The target is a YokE-like PH domain-containing protein from Clostridia, possibly just one domain of it: MAIKIYTENFPEKIMEKLFSNHVISQKDDILAVYVNTFLGHINDACIITPEKIIQWINKRNAVERKVLSFKKIKDITYEEKGLYGYINYHLSTKKTFVIKLNRQDGEKFYNLSRETWEKSEE

The starting binder is a 125-residue nanobody: EVQLVESGGGLVQPGGSLRLSCAASGFTISDYTIAWFRQAPGKEREGVSGINTEIETIYYADSVKGRFTISSDNAKNTVYLQMNSLRPEDTAVYYCARKSPDDDSDDLFGGFDYWGKGTLVTVSS

Predicted structure:
């Protein structure tokens, strides 16, 4: 397994896989990419754009894509538990959208998410 | 009363396309996960795709990813399933269903409490 966060110089092969799996489109302005690959395939990914967070997960029998607009977010919090970092996106509706990442990468991706979200509110 | 009414099924040749509609009444679809299921003769019902527009979550079974697209029109309180590149094995009765708001499991295709009556899709030459 290979886990990487990119904020620039996005690898062409990774971007091609994200497009072909319909994780991102030509309309998306990509600020950061978290990607977890295994044997040349993407297991999961998280994408930060100026307006939204995209999460994509390749589950055993299904693929799941979640999109969260920054306009729906009231707060973003972060906690670590066991081997994982949890980024909690608190919605105005009191519901919480949660991203689970490896502990090593969680705080970095949280900081990127929060910085982008704060800028989107200016 | 909660109701889900599917439409758009029919007979189509392999490689063809169909668009299914699931018209909901008695609740607002944007507050729930809505999913499509299918059941072929002699087989168990299986999940196809689901959508939750509150958090813009969309998911697909591996057997249909890249060929089927789920979407919604919240103003019409309707969920759609665009089915492209249809194969004979897609032949089934297609149902839409609403996930219970009390279900907190990780099962993408579990915990559905209201079901439509289904619409038949036949893919055959």
């Amino acid at each position: 397994m290979a886990i990487k966060i990119y904020t620039e110089n996005f690898p062409e092969k990774i971007m091609e896989k994200l497009f072909s799996n319909h994780v991102i489109s030509q309309k998306d302005d990509i600020l950061a990419v978290y990607v977890n690959t295994f044997l040349g395939h993407i297991n999961d990914a998280c994408i930060i754009t100026p307006e939204k967070i995209i999460q994509w997960i390749n589950k055993r029998n299904a693929v799941e894509r979640k999109v969260l607009s920054f306009k729906k977010i009231k707060d973003i919090t972060y906690e670590e538990k066991g081997l994982y970092g949890y980024i909690n996106y608190h919605l105005s509706t009191k519901k919480t959208f949660v991203i689970k990442l490896n502990r090593q990468d969680g705080e970095k991706f949280y900081n990127l998410s929060r910085e982008t979200w704060e800028k989107s509110e200016e | 009363e909660v109701q889900l009414v599917e439409s758009g099924g029919g007979l189509v040749q392999p490689g063809g396309s169909l668009r299914l509609s699931c018209a909901a009444s008695g609740f607002t679809i944007s507050d729930y996960t809505i999913a499509w299921f299918r059941q072929a003769p002699g087989k168990e019902r299986e999940g196809v795709s689901g959508i939750n527009t509150e958090i813009e979550t969309i998911y697909y079974a591996d057997s249909v990813k890249g060929r089927f697209t789920i979407s919604s029109d919240n103003a019409k309180n309707t969920v759609y399933l665009q089915m492209n590149s249809l194969r004979p094995e897609d032949t089934a009765v297609y149902y839409c269903a609403r996930k219970s708001p009390d279900d907190d499991s990780d099962d993408l295709f579990g915990g559905f409490d209201y079901w439509g009556k289904g619409t038949l899709v036949t893919v055959s030459s």

Numbering runs sequentially along each chain, not by an antibody scheme. The site centers on target residues 59–68, mostly strand, with Lys72 and Lys95 nearby. The nanobody's CDR2 and adjoining framework lie along it, with Glu56, Ile58, Tyr60 and Asp62 making backbone hydrogen bonds to target Val67, Arg65, Val63 and Asn61, respectively. All structures and binding outcomes here are computed, not measured.

The first mutant combines Asp31→Gly, Tyr59→Trp, Asp106→Thr and Leu108→Phe. Asp31 in CDR1 has no steady contact, Tyr59 rests on target Glu64, and in CDR3 Asp106 grazes target Lys59 while Leu108 packs against it. Computed binding drops sharply from the starting design, with no reliable pose. The two larger rings may crowd the interface, but neither is tested alone.

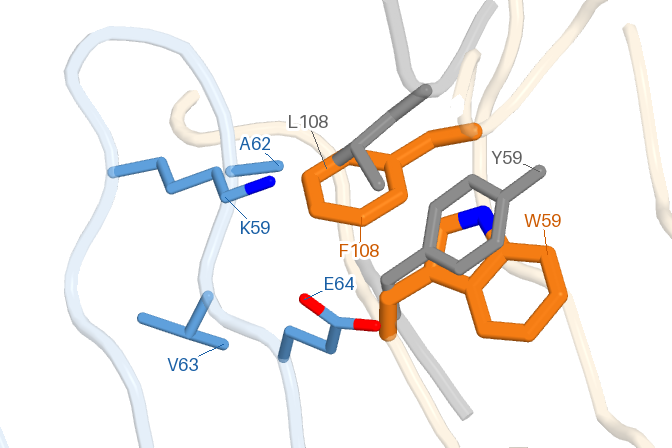
Leu108→Phe and Tyr59→Trp near target Lys59, Ala62, Val63 and Glu64, with old side chains gray, new ones orange and target residues blue. Dashes in these pictures mark polar contacts in a single prediction; a bond that most other predictions lack is treated as absent in the text.

Next come Glu54→Leu and Ile58→Leu, both in CDR2. Glu54 has a salt bridge to target Lys95 and a backbone hydrogen bond involving target Lys72, while Ile58 pairs with target Arg65. This mutant comes out far behind in the prediction and has no dependable pose. Removing an acid between two lysines is one plausible cost.

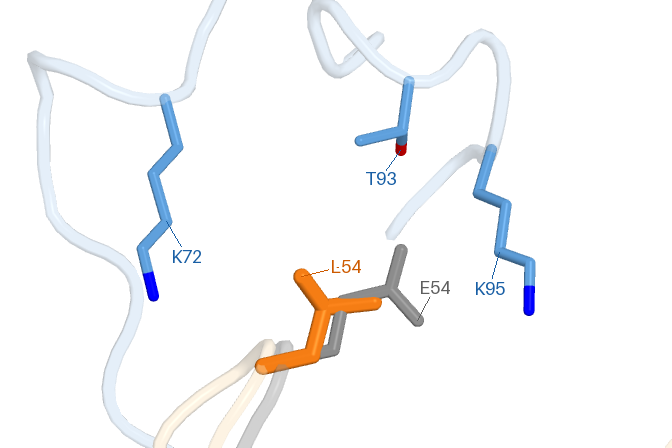
Glu54→Leu with target Lys72, Thr93 and Lys95.

Glu56→Tyr replaces a residue that pairs with and packs on target Val67 and forms a salt bridge to target Lys72. It is expected to hurt, and the model cannot place the nanobody confidently. The lost charge pair may matter in this background.

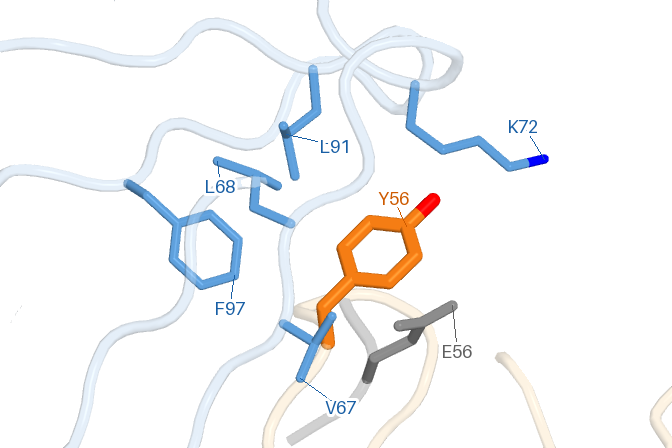
Glu56→Tyr with target Val67, Leu68, Lys72, Leu91 and Phe97.

Another mutant carries Thr57→Ser, Lys99→Arg, Leu108→Pro and Phe112→Met. Thr57 lies against target Glu64 and Lys66, Leu108 against target Lys59, and the other two, in CDR3, make no lasting contact. It underperforms badly in silico, leaving the pose uncertain. Proline could distort CDR3, though the cause is unresolved.

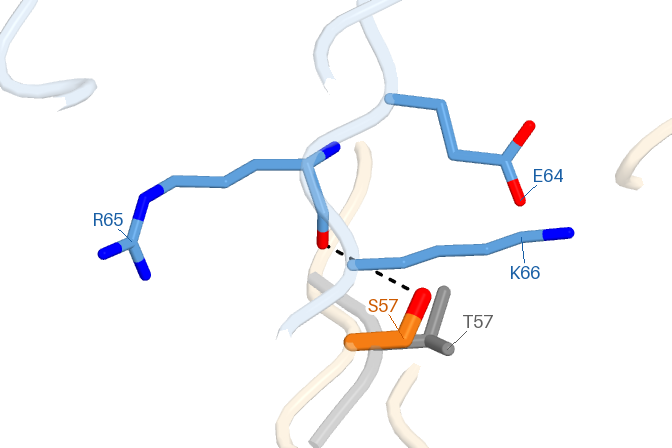
Thr57→Ser with target Glu64, Arg65 and Lys66.

Thr57→Ile, Ile58→Leu and Tyr59→Lys rewrite the stretch facing target Glu64, Arg65 and Lys66, and come with Phe109→Asn, a CDR3 position that brushes target Ala62. The set is expected to reduce affinity greatly, and no convincing complex emerges. Three consecutive changes may unsettle the strand pairing.

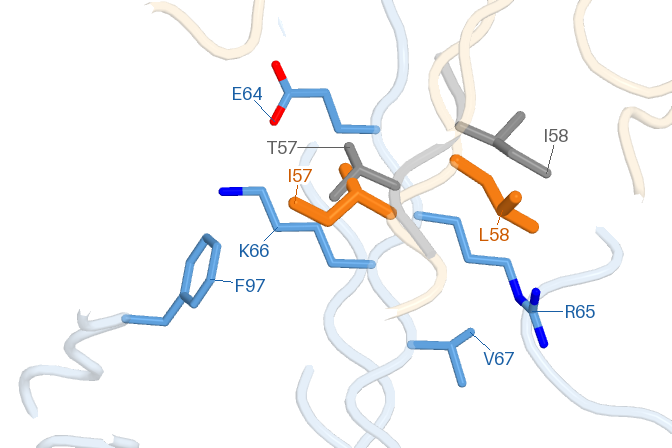
Thr57→Ile and Ile58→Leu with target Glu64, Arg65, Lys66, Val67 and Phe97.

Glu54→Ser alone changes the residue that engages target Lys72 and Lys95. Computed binding falls steeply and the pose becomes unreliable. Serine is polar but short and uncharged, so this lysine-rich corner probably favors a negative charge.

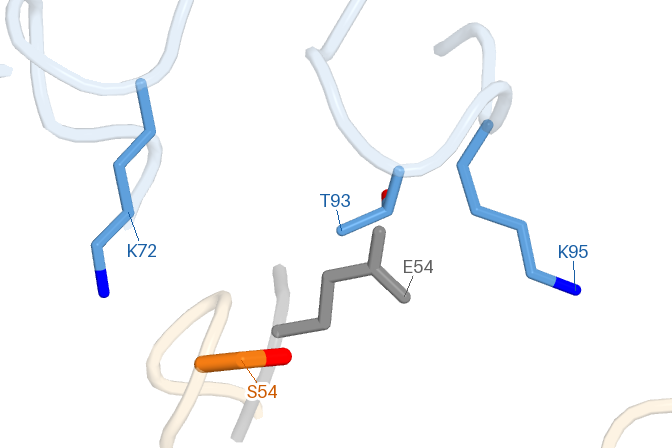
Glu54→Ser with target Lys72, Thr93 and Lys95.

Tyr59→Arg and Phe109→Gln swap out the ring on target Glu64 and the one skimming target Ala62. The pair is expected to hurt considerably, with no trustworthy pose. Arginine could in principle pair with that glutamate, but ring packing may be worth more.

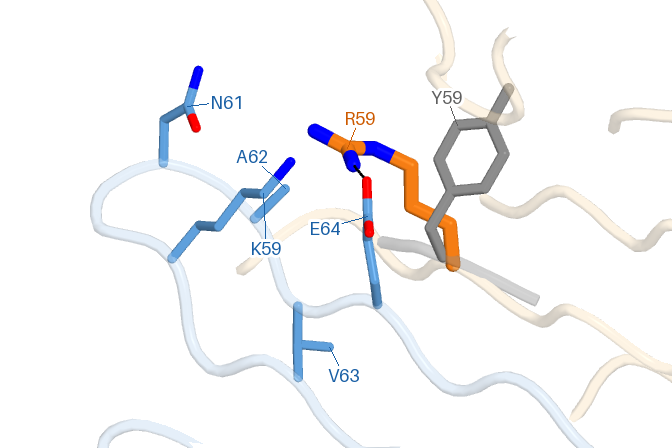
Tyr59→Arg with target Lys59, Asn61, Ala62, Val63 and Glu64.

Ile58→Ala trims a residue whose contact with target Arg65 is backbone to backbone. The mutant lands far behind in the prediction, without a settled pose. Alanine can make the same hydrogen bond, so the side chain likely matters indirectly, perhaps because β-branched residues favor an extended strand.

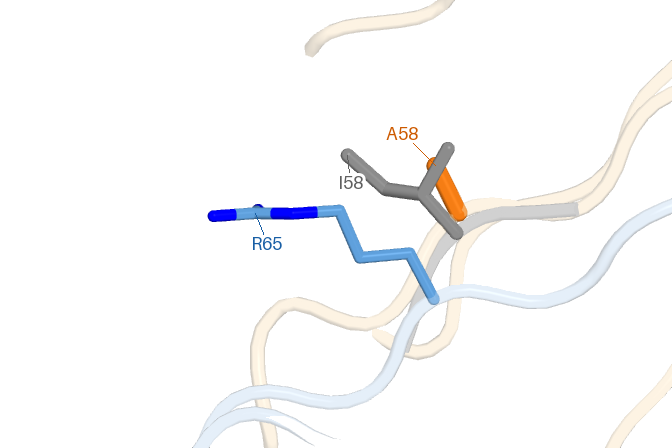
Ile58→Ala with target Arg65, overlaid on the earlier design's pose.

Thr57→Ser and Tyr59→Phe remove a methyl from the residue on target Glu64 and Lys66, and a hydroxyl from the ring on target Glu64. This mutant outperforms the start in silico and becomes the current lead. Ser57 hydrogen-bonds to target Glu64, Phe59 still packs there and Leu108 joins it, while Tyr60 loses its packing on target Val63. A snugger fit around the glutamate may explain the gain.

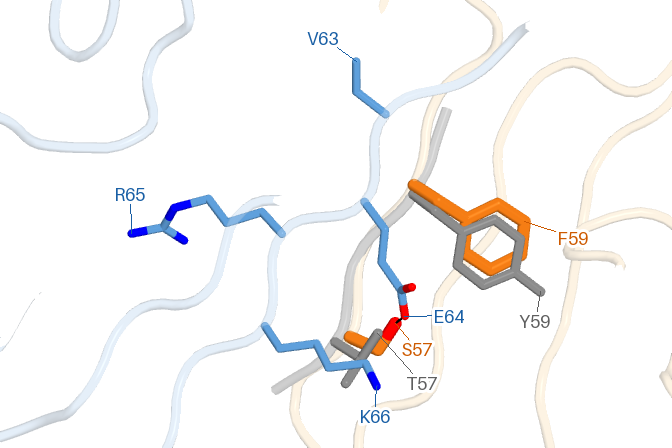
Thr57→Ser and Tyr59→Phe with target Val63, Glu64, Arg65 and Lys66.

On that lead, Phe59→Tyr and Leu108→Phe enlarge two residues touching target Glu64, with Leu108 also on target Lys59. Computed binding goes down heavily, and no firm pose results. The restored hydroxyl, the bulkier residue 108 or both may disturb that shared packing.

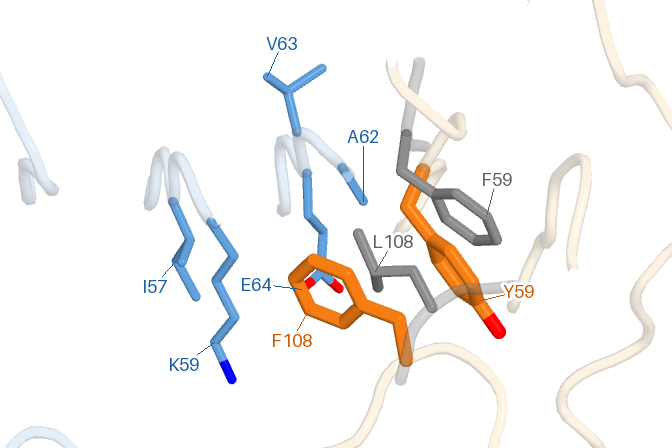
Leu108→Phe and Phe59→Tyr with target Ile57, Lys59, Ala62, Val63 and Glu64.

Glu56→Gln, Ser57→His, Phe59→Arg and Leu108→Ser are tried together. Glu56 contacts target Val67 and Lys72, the other three meet target Glu64, and Leu108 also reaches target Lys59. The mutant trails the current lead by a wide margin in the prediction and lacks a credible pose. Too much changes to single out a cause.

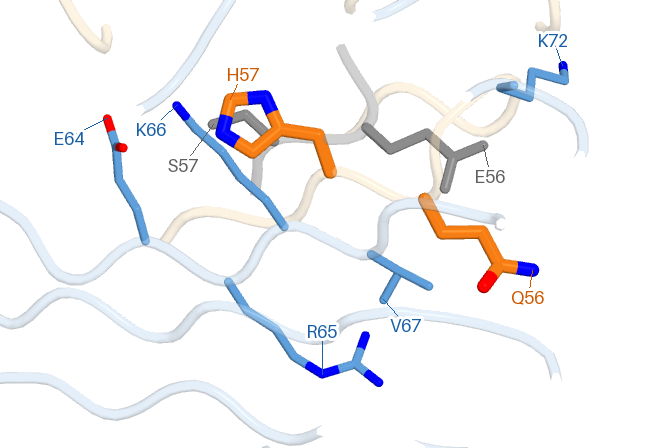
Glu56→Gln and Ser57→His with target Glu64, Arg65, Lys66, Val67 and Lys72.

Glu56→Tyr appears again, now with Phe109→Tyr. Glu56 still engages target Val67 and Lys72, and Phe109 only just reaches target Ala62. A large loss of affinity is expected, and the placement is uncertain. Losing the salt bridge may contribute, as may the added hydroxyl at 109.

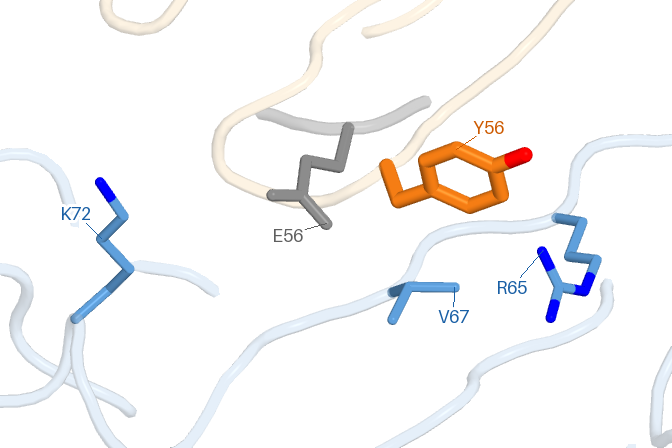
Glu56→Tyr with target Arg65, Val67 and Lys72.

Glu54→Asp shortens the acid that packs and forms a salt bridge with target Lys95, while Leu108→Arg replaces the packer on target Lys59 and Glu64. The mutant underperforms in silico. Asp54 makes only a backbone hydrogen bond involving target Lys72. Arg108 forms a salt bridge with target Glu64, packs on it and on target Ala62, and hydrogen-bonds to the backbone of target Lys59. Those additions may not repay aspartate's shorter reach, or may carry their own desolvation cost.

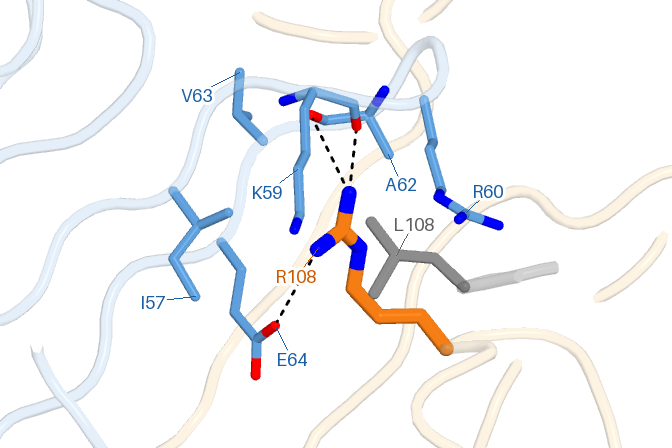
Leu108→Arg with target Ile57, Lys59, Arg60, Ala62, Val63 and Glu64.

Ile55→Pro alters a CDR2 residue in slight contact with target Val67. It is expected to enhance affinity, and the current lead now includes it. Pro55 packs on target Phe97, while Glu54 gives up its packing and salt bridge with target Lys95. Proline may stiffen the loop in a useful shape while offering a small nonpolar surface to the ring.

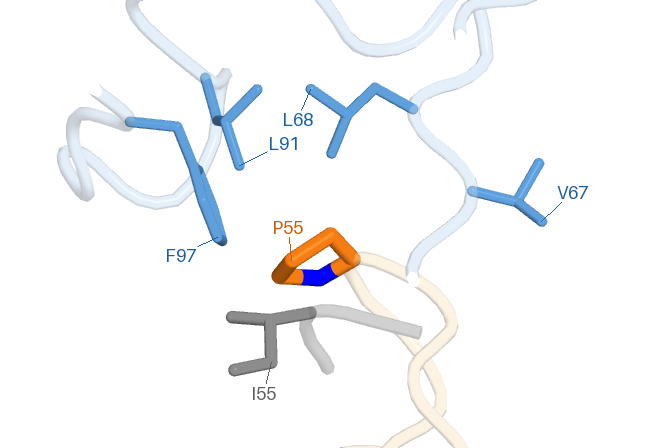
Ile55→Pro with target Val67, Leu68, Leu91 and Phe97.

Pro55→Lys, Glu56→Ala, Ser57→Ala and Ile58→Leu change four neighbors that touch target Phe97, Val67, Glu64 and Arg65, respectively. Computed binding plunges, with no clear pose. Lysine seems ill suited to a nonpolar spot among target lysines, but any of the four could be responsible.

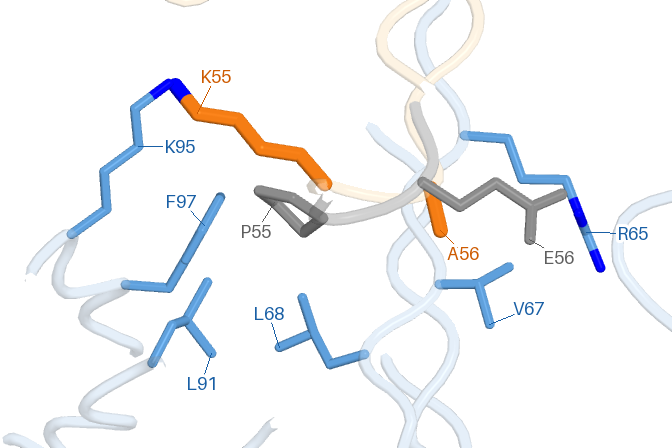
Glu56→Ala and Pro55→Lys with target Arg65, Val67, Leu68, Leu91, Lys95 and Phe97, overlaid on the earlier design's pose.

Ser57→Thr restores the methyl on the residue hydrogen-bonded to target Glu64. Computed binding is essentially unchanged, so the lead keeps serine. Thr57 trades that bond for packing on target Glu64 and Lys66. This suggests Phe59 drove the earlier joint gain, although the background now differs.

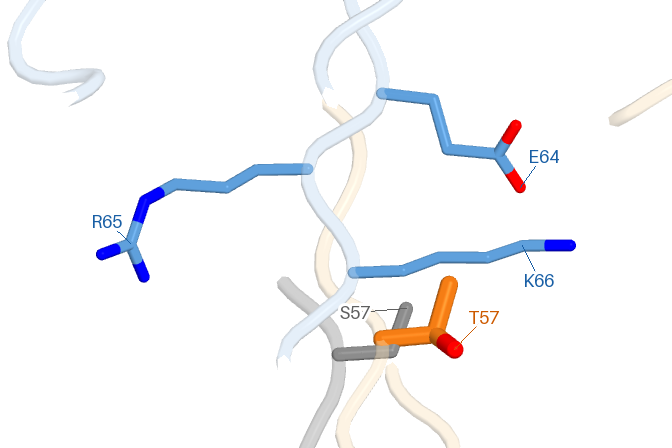
Ser57→Thr with target Glu64, Arg65 and Lys66.

Glu54→Asp is paired with Leu108→Asp. In the current lead, Glu54's salt bridge is to target Lys72, and Leu108 lies on target Lys59 and Glu64. The combination is expected to hurt badly and gives no reliable pose. Asp54 may fall short of the lysine, and Asp108 could repel the glutamate.

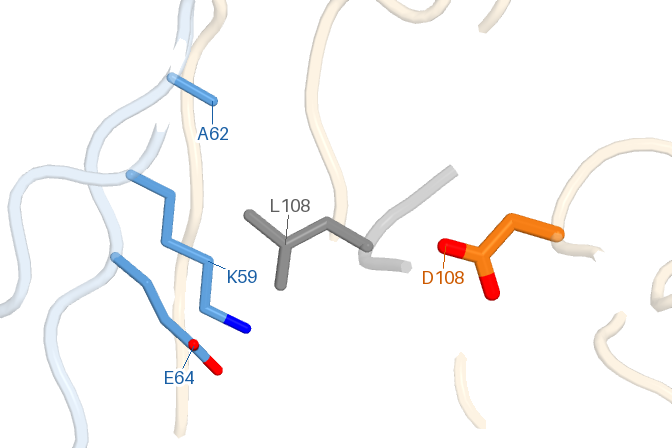
Leu108→Asp with target Lys59, Ala62 and Glu64, overlaid on the earlier design's pose.

Glu56→Tyr, Ser57→Thr, Ile58→Thr and Asp106→Gly come as a set. Glu56 pairs with and packs on target Val67, Ser57 hydrogen-bonds to target Glu64, Ile58 pairs with target Arg65, and Asp106 has a backbone hydrogen bond involving target Lys59. The mutant comes out ahead in the prediction and takes the lead. Tyr56 and Thr58 keep their predecessors' contacts, Thr57 packs on target Glu64 and Lys66 and hydrogen-bonds to the latter, and Gly106 only grazes target Lys59. No single substitution can be credited. Tyr56 may be acceptable now because Glu54 has taken over the salt bridge to target Lys72, and Thr58 preserves β-branching.

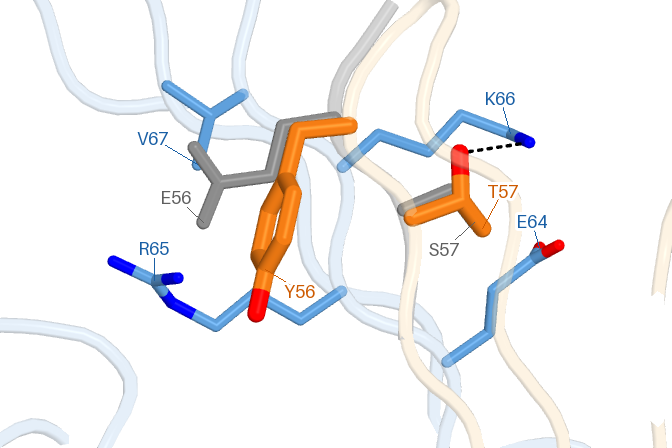
Glu56→Tyr and Ser57→Thr with target Glu64, Arg65, Lys66 and Val67.

That mutant is the best overall, far ahead of the start in the prediction and with a confidently modeled interface. Its net substitutions are Ile55→Pro, Glu56→Tyr, Ile58→Thr, Tyr59→Phe and Asp106→Gly.

Final sequence: EVQLVESGGGLVQPGGSLRLSCAASGFTISDYTIAWFRQAPGKEREGVSGINTEPYTTFYADSVKGRFTISSDNAKNTVYLQMNSLRPEDTAVYYCARKSPDDDSGDLFGGFDYWGKGTLVTVSS

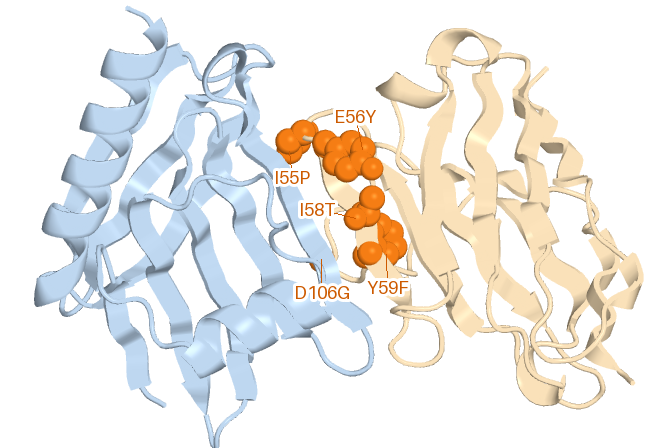
The final complex, with the target pale blue, the nanobody pale orange and side chains that differ from the start as orange spheres.

For this target, the predictions favor a binder that pairs backbone to backbone, through nanobody positions 56, 58, 60 and 62, with target Val67, Arg65, Val63 and Asn61. Framework Tyr60 and Lys65 also pack on target Val63, though neither is varied here. In CDR2, the preferences are glutamate at 54 near target Lys72 and Lys95, proline at 55, serine or threonine at 57, a β-branched residue at 58, and phenylalanine at 59 against target Glu64. Tyrosine at 56 depends on context and is favored only within the final combination. In CDR3, leucine at 108 suits target Lys59 and Glu64.

The clearest things to avoid, by the predictions, are losing the acid at 54 and cutting 58 down to alanine. Aspartate at 54, leucine at 58, basic residues or tryptophan at 59, and every replacement tried at 108 or 109 also fare poorly, but only in combinations, so those warnings are less certain.